An arginine near the end of a helix marks this site on the Ner winged helix-turn-helix DNA-binding domain-containing protein from Gammaproteobacteria. The binder is an antibody Fv. Every structure and outcome here comes from a structural model, and none is verified by experiment.

Target: MMQQDWQSADIIAALKKRGTLLTAVSRNAGLASSTLTNALNRRWPKGERLIAEALGIAPEQIWPSRYR

Starting binder: VH: QVQLVQSGAEVKKPGASVKVSCKASGYTSTYGIVHWVRQAPGQGLEWMGTILTGSGKANYAQKFQGRVSMTRDTSTSTVYMELSSLRYEDTAVYYCAREDRYVPPIPGGWHIKKEVYWGQGTLVTVSS VL: QSVLTQPASVSGSPGQSITISCTGTSSDDMIFDYVSWYQQHPGKAPKLMIYEVSKRQSGVSSRFSGSKSGNTASLTISGLQAEDEADYYCFSVLSDFQYVFGGGTKLTVL

This is the structural model for those sequences.
């Protein structure tokens, strides 16, 4: 319960460490390159799952506040 | 403790297909990453592809594009790798390796920890 | 032909230190921030020793350490023991969920 949501910068950095980018994850999912940015700013379960799968962790570990 | 159990050894003829299963027991996670890796006799490890257990999305090494298919069945915690149009050089031990990642609850930051579990390997022999 | 080049073999005596190199052909150092090292004994599945260049996996001896300089990652084993005799593979992600093993290095303990 004490965990905070990751900052957007932490999400972007974690993706880069895995050899990818948010825009690449978006395109691989058949979305416009910038569309997954919306998941950084607001609740969007599909976009959150795509980012989470790219990182290999559950989305509630990235955004605890969104999955209460 | 996660354990991965693979299906048994197979003998196939050139041109046939083989489907190897990899069942996880113990802990199950929605957001796992499973690699398929093979090793021909006396050779090194060769990455074939990944499948994300959550979405079922697979990514294949270019060498196997068009011949390999990776799928999963979430209800049985099993992933599958199917290799078609088998050749003699496809004789190898085929491994599944599951990467589980998690963020431990620690103050002041985030860290992704990683655990990797390997199946016992499945020998596939391609012979006339 | 692997994008990650390792020496085919290295050897050392018990108690010595050895280093196994893993060199990429890319100049982009970000790809090498995610290098892992696997140990494989004959007839067994590989075992993860080091991930993210230098992080030791749980249960792995502190004799094993990893580092990176430029496009070369290194696995160092200090205080060599007979059980360290094995094949060692570097492993990394290149881009967009594309992964690669190095060609492998056979470590012999003399």
């Amino acid at each position: 319960m004490m965990q905070q949501d990751w900052q957007s910068a932490d999400i972007i950095a974690a993706l880069k460490k895995r050899g990818t980018l948010l825009t690449a994850v978006s395109r691989n999912a058949g979305l416009a390159s910038s569309t997954l940015t919306n998941a950084l700013n607001r609740r969007w379960p599909k976009g959150e799952r795509l980012i989470a799968e790219a990182l290999g962790i559950a989305p509630e570990q990235i955004w605890p506040s969104r999955y209460r | 403790q996660v354990q991965l159990v693979q299906s048994g050894a197979e003998v196939k003829k050139p041109g046939a297909s083989v489907k190897v299963s990899c069942k996880a027991s113990g802990y199950t996670s929605t957001y796992g990453i499973v690699h398929w890796v093979r090793q021909a006799p006396g050779q090194g490890l060769e990455w074939m592809g990944t499948i994300l257990t959550g979405s079922g999305k697979a990514n294949y090494a270019q060498k196997f594009q068009g011949r390999v298919s990776m799928t999963r069945d979430t209800s049985t915690s099993t992933v599958y790798m199917e290799l078609s149009s088998l050749r003699y050089e496809d004789t190898a031990v085929y491994y599944c390796a599951r990467e589980d990642r998690y963020v431990p609850p620690i103050p002041g930051g985030w860290h992704i920890k990683k655990e990797v579990y390997w199946g016992q390997g499945t020998l596939v022999t391609v012979s006339s | 032909q692997s994008v990650l080049t390792q020496p085919a073999s290295v050897s050392g005596s018990p108690g010595q230190s050895i280093t196994i190199s893993c060199t990429g052909t890319s100049s982009d150092d970000m790809i090498f921030d995610y290098v892992s090292w696997y140990q494989q004994h004959p007839g067994k599945a590989p075992k993860l020793m080091i991930y993210e260049v230098s992080k030791r996996q749980s249960g792995v001896s502190s004799r094993f350490s990893g580092s990176k300089s430029g496009n070369t990652a290194s696995l160092t084993i200090s205080g060599l023991q007979a059980e360290d005799e094995a094949d060692y593979y570097c492993f990394s992600v290149l881009s967009d969920f594309q992964y690669v093993f190095g060609g492998g290095t056979k470590l012999t303990v003399l």

That arginine is R18. Target residues have no prefix, H: and L: mark the binder's heavy and light chains, and numbering is sequential along each chain. Each variant is made from, and compared with, the parent, the best design so far.

## Variant 1

H:Y31, in CDR-H1, lies across A52, E53, I57, A58 and P59, while L:Y34, in CDR-L1, rests on K17 and R18. What does H:Y31V/L:Y34Q do to affinity?

Prediction: Lowers it. No reliable pose emerges, and the parent stays. Losing both rings probably costs too much packing.

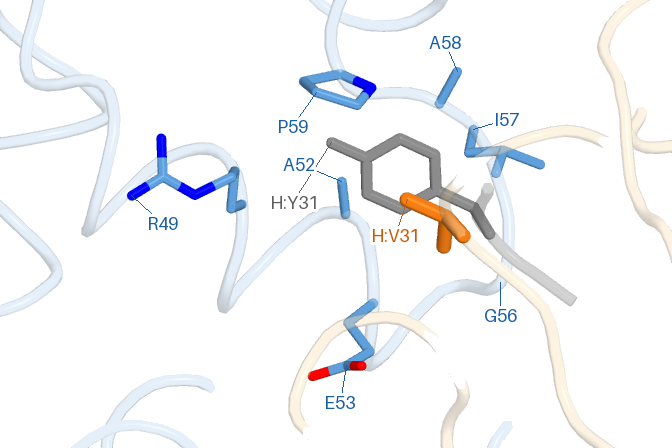
H:Y31V near A52, E53 and P59, with the old side chain gray, the new one orange and target residues blue. Each close-up shows one of several predicted models, with close polar atoms joined by dashes; the text counts only contacts that most of the models share.

## Variant 2

H:S55, in CDR-H2, hydrogen-bonds to E53, and L:V93, in CDR-L3, touches R18 and G19. Does H:S55K/L:V93E tend to improve or spoil binding?

Prediction: It tends to spoil it. The placement becomes uncertain. The new charges look complementary, but long side chains may not fit where short ones sat.

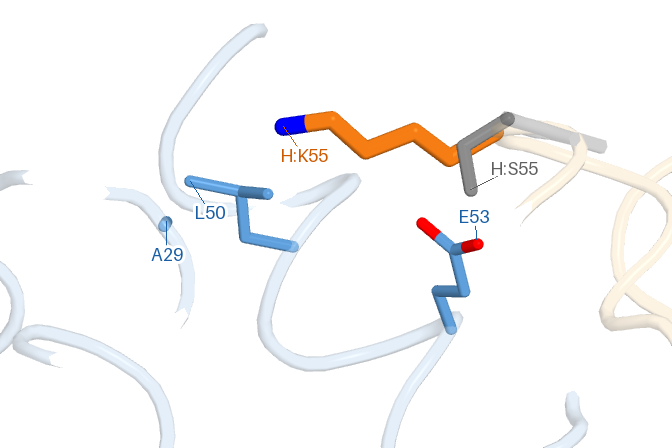
H:S55K beside A29, L50 and E53.

## Variant 3

L:Y34 and L:V93 both lean on R18. Is L:Y34R/L:V93S likely to hurt the interaction?

Prediction: No, it probably stays the same, so the parent is kept. L:R34 covers K17, R18 and G19, while L:S93 only grazes R18 and G19. Arginine's long stem may stand in for the ring.

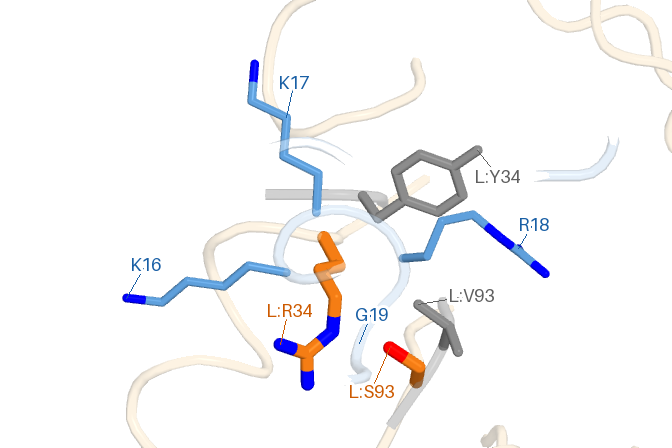
L:Y34R/L:V93S beside K17, R18 and G19.

## Variant 4

In CDR-L3, L:D96 hydrogen-bonds to T20 and, backbone to backbone, to G19, while L:F97 touches A54. H:Y31 covers the patch around I57. Does H:Y31F/L:D96G/L:F97Y weaken or strengthen the grip?

Prediction: Weakens it. The model finds no dependable fit. Glycine may loosen the loop, though either aromatic swap could also matter.

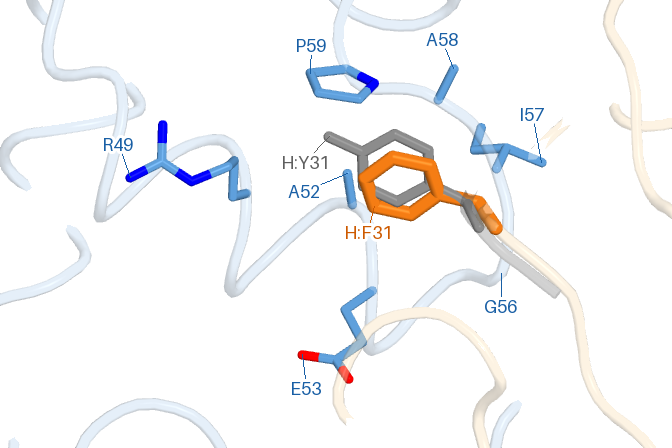
H:Y31F beside E53, I57 and P59.

## Variant 5

L:Y99 hydrogen-bonds to R18, H:E99 in CDR-H3 brushes it, and L:L94 has no lasting contact. What does H:E99L/L:L94F/L:Y99A do to affinity?

Prediction: Lowers it. The pose is unresolved. Removing an acid and a hydroxyl plausibly leaves R18 short of polar partners.

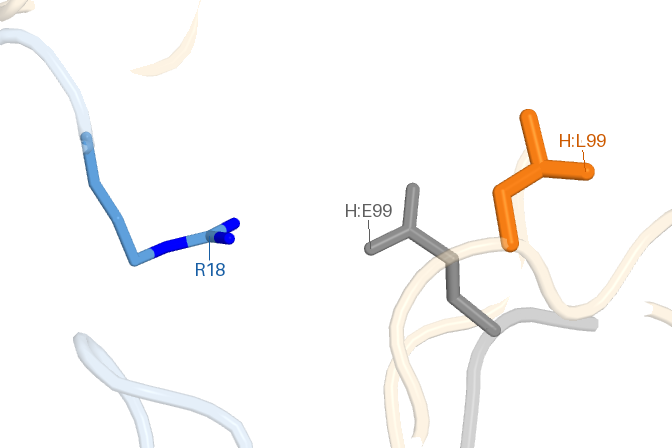
H:E99L near R18, with the variant laid onto the parent's pose.

## Variant 6

H:V103 skims W6, I57 and Q61, H:Y31 also meets I57, and L:V93 rests on R18 and G19. Does H:Y31W/H:V103N/L:V93Y improve or spoil binding?

Prediction: It tends to spoil it. No convincing complex forms. The larger rings may crowd the interface.

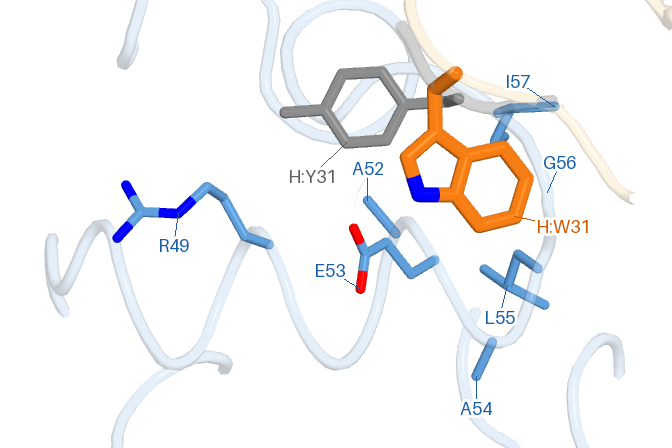
H:Y31W near A52, E53 and I57, overlaid on the parent's pose.

## Variant 7

H:L52, in CDR-H2, sits against E53, and H:I112, in CDR-H3, against W6 and I57. Is H:L52W/H:I112W likely to hurt the interaction?

Prediction: Yes, it likely does. The binder has no clear placement, perhaps because one or both sites lack room for tryptophan.

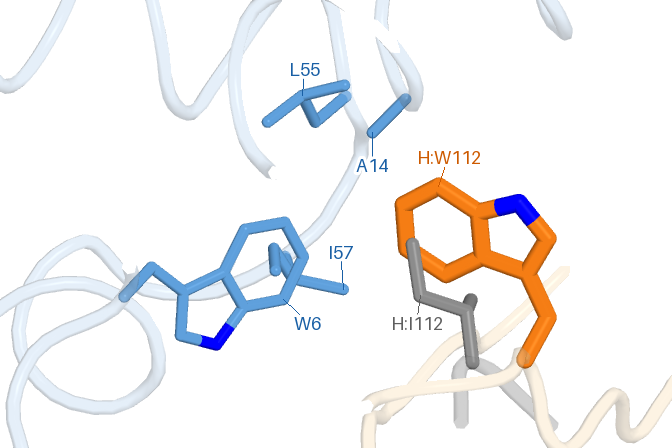
H:I112W among W6, A14, L55 and I57.

## Variant 8

H:W110, in CDR-H3, covers W6, D10 and A14, and H:Y31 spans A52 to P59. Does H:Y31Q/H:W110L weaken or strengthen the grip?

Prediction: Weakens it. The pose is again doubtful. Glutamine is probably a poor substitute for a ring on this largely nonpolar patch, though the swaps cannot be separated.

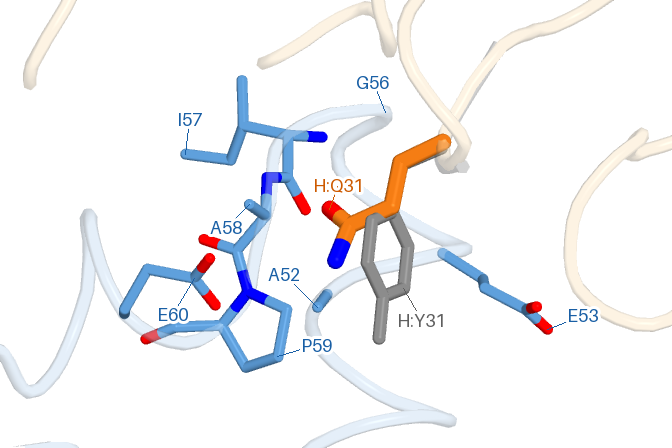
H:Y31Q near A52, I57 and P59, overlaid on the parent's pose.

## Variant 9

H:Y31 and H:I112 both press on I57. What does H:Y31W/H:I112Y do to affinity?

Prediction: Lowers it. No trustworthy pose results. Added bulk around I57 may hold the surfaces apart.

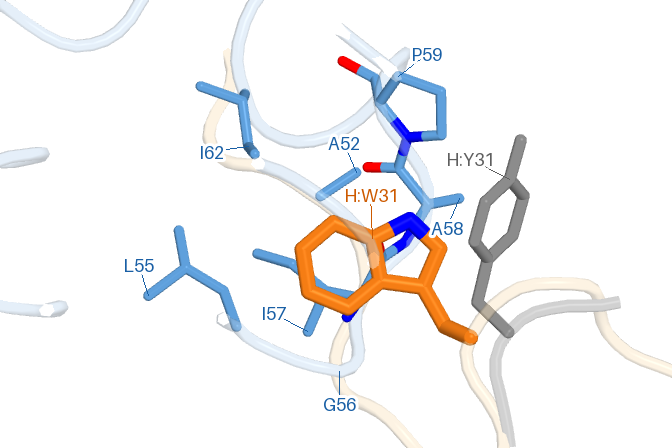
H:Y31W near G56, I57 and P59, overlaid on the parent's pose.

## Variant 10

H:Y31, H:L52 and H:S55 all contact E53. Does H:Y31H/H:L52F/H:S55H improve or spoil binding?

Prediction: It tends to spoil it. The model cannot settle on a fit. Rigid rings may crowd E53 and disrupt the serine's hydrogen bonding.

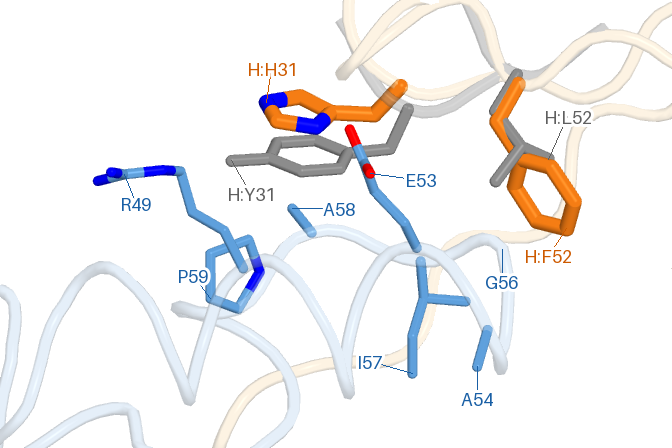
H:Y31H/H:L52F around E53 and I57, overlaid on the parent's pose.

## Variant 11

H:Y31 and H:S55 meet E53, and L:Y34 meets K17 and R18. Is H:Y31F/H:S55A/L:Y34K likely to hurt the interaction?

Prediction: Yes, it likely does. The placement is unreliable, and the starting design remains the parent. Every swap removes a hydroxyl, and the serine's may matter for holding E53.

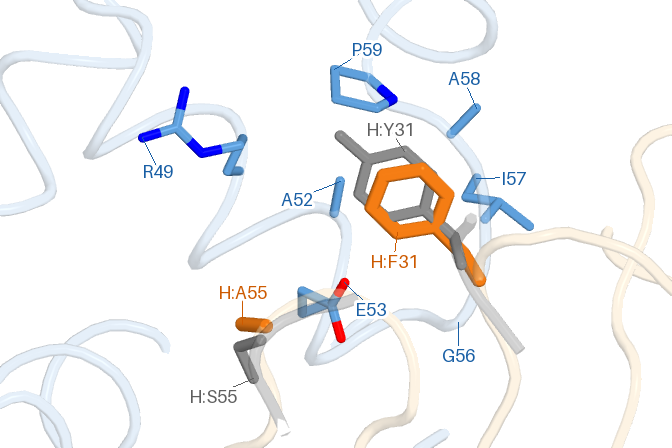
H:Y31F/H:S55A near E53, I57 and P59.

## Variant 12

H:G54, in CDR-H2, only grazes E53, while H:W110 lies on W6, D10 and A14. Does H:G54R/H:W110P weaken or strengthen the grip?

Prediction: Strengthens it, and this becomes the parent. H:R54 rests on E53, despite the like charge of R49 nearby. H:P110 keeps W6 and D10 but gives up A14. Elsewhere, H:K57 gains a hydrogen bond to the N28 backbone, and L:F97 reaches T20. Proline may stiffen the loop, or arginine may supply useful packing.

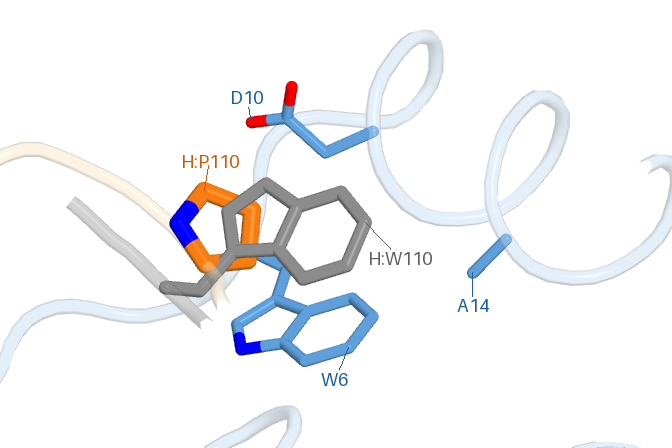
H:W110P beside W6, D10 and A14.

## Variant 13

H:I33, in CDR-H1, touches R18 and G56, and H:L52 touches E53. What does H:I33F/H:L52M do to affinity?

Prediction: Raises it, and both swaps carry forward. Each keeps its partners, while H:K57 stops packing against N28. The contacts alone do not explain the gain, but a flat ring can suit arginine, and flexible methionine may fit where rings would not.

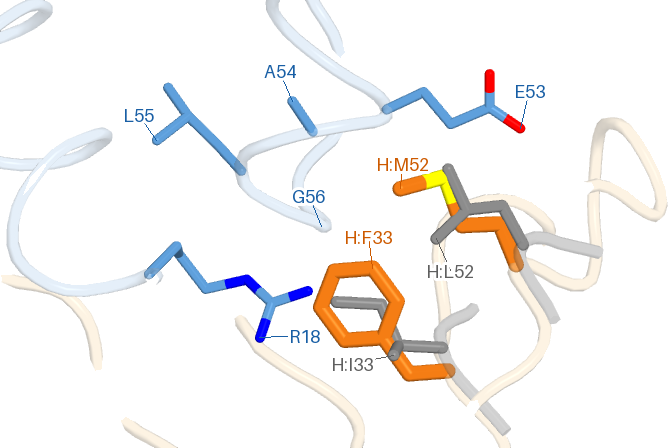
H:I33F/H:L52M beside R18, E53 and G56.

## Variant 14

H:Y102, in CDR-H3, brushes I57 and Q61, and L:D96 keeps its backbone bond to G19. Does H:Y102D/L:D96G improve or spoil binding?

Prediction: It tends to spoil it badly. No credible pose remains. Glycine may again loosen CDR-L3, or aspartate may sit poorly near I57.

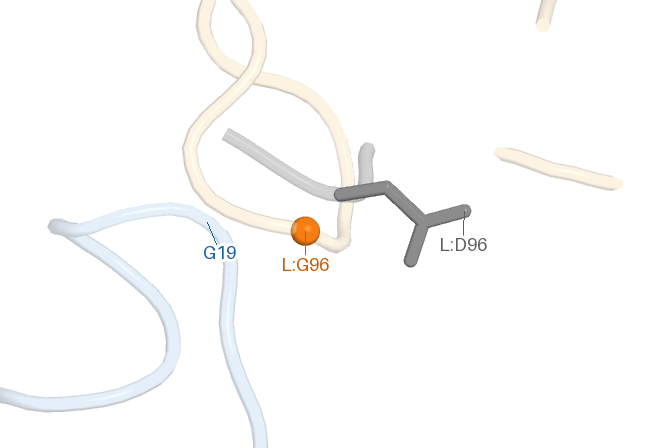
L:D96G beside G19.

## Variant 15

H:I112 now rests on W6, and L:E52, in CDR-L2, skims K17. Is H:I112P/L:E52L likely to hurt the interaction?

Prediction: Yes, and severely. The fit becomes uncertain. Proline could distort CDR-H3 here, and leucine removes a charge complementary to K17.

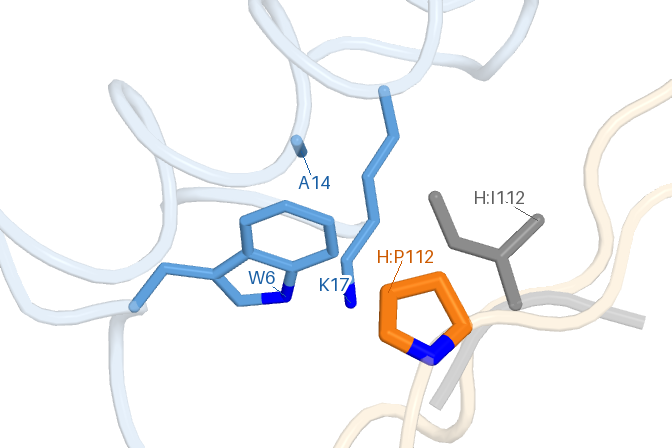
H:I112P near W6, A14 and K17.

## Variant 16

H:P107, in CDR-H3, has no stable target contact, and L:D96 bonds to G19 through its backbone. Does H:P107S/L:D96N weaken or strengthen the grip?

Prediction: Strengthens it, giving a new parent. L:N96 keeps the bond, perhaps because asparagine favors much the same backbone shapes as aspartate. H:S107 makes no lasting contact, H:R101 stops packing on R18, and L:Y34 loses K16. These contacts leave the improvement unexplained.

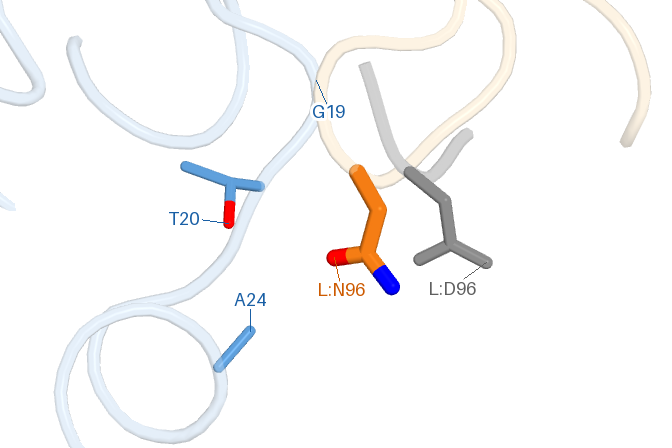
L:D96N near G19, T20 and A24.

## Variant 17

H:I106 grazes M1, while H:K114 and L:Q98 have no consistent target contact. What does H:I106P/H:K114L/L:Q98V do to affinity?

Prediction: Raises it, and all three swaps are kept. None of the new residues steadily touches the target. H:R101 regains R18 but loses a hydrogen bond to the L55 backbone, and H:F33 leaves G56. Any benefit is probably indirect, through loop shape.

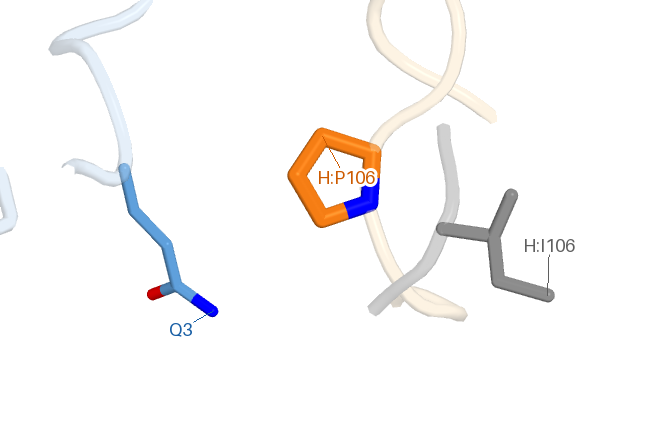
H:I106P near Q3, with the parent laid onto the new pose.

## The resulting design

The best design is variant 17, combining H:I33F/H:L52M/H:G54R/H:I106P/H:P107S/H:W110P/H:K114L with L:D96N/L:Q98V. It is predicted to bind far better than the start, with a confidently modelled interface.

Final binder: VH: QVQLVQSGAEVKKPGASVKVSCKASGYTSTYGFVHWVRQAPGQGLEWMGTIMTRSGKANYAQKFQGRVSMTRDTSTSTVYMELSSLRYEDTAVYYCAREDRYVPPPSGGPHIKLEVYWGQGTLVTVSS VL: QSVLTQPASVSGSPGQSITISCTGTSSDDMIFDYVSWYQQHPGKAPKLMIYEVSKRQSGVSSRFSGSKSGNTASLTISGLQAEDEADYYCFSVLSNFVYVFGGGTKLTVL

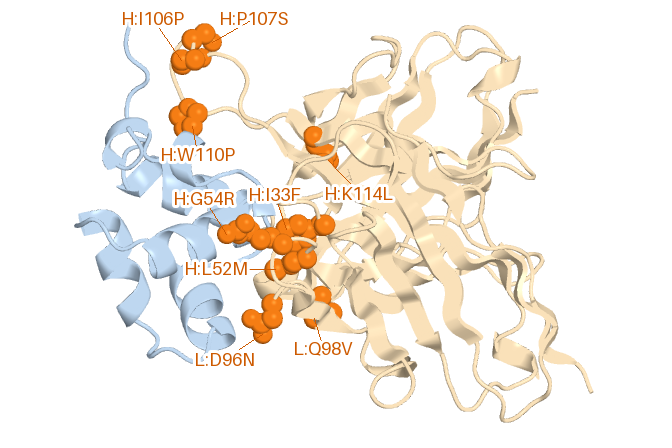
The final complex, with the target pale blue, the binder pale orange and changed side chains as orange spheres.

## What the target wants

The predictions favor tyrosine at H:31, spread over A52, E53 and G56 through P59. Every variant replacing it fares worse, though none changes it alone. E53 suits a small hydrogen-bonding serine at H:55 and a flexible methionine at H:52. Nearby, arginine is accepted at H:54, and H:K57 bonds to the N28 backbone.

Around R18, the modelled interface combines packing from H:F33 and H:R101 with a salt bridge from H:E99. L:Y34 covers K17, L:V93 covers G19, and L:F97 covers T20 and A54. Asparagine or aspartate suits L:96. The surface around W6 and I57 takes compact nonpolar side chains: H:V103, H:P110 and H:I112.

The predictions argue against aromatic rings at H:52 and H:112, proline at H:112, glycine at L:96, replacing H:S55, and removing the acids near K17 and R18. Because all these swaps come in combinations, each warning is an inference.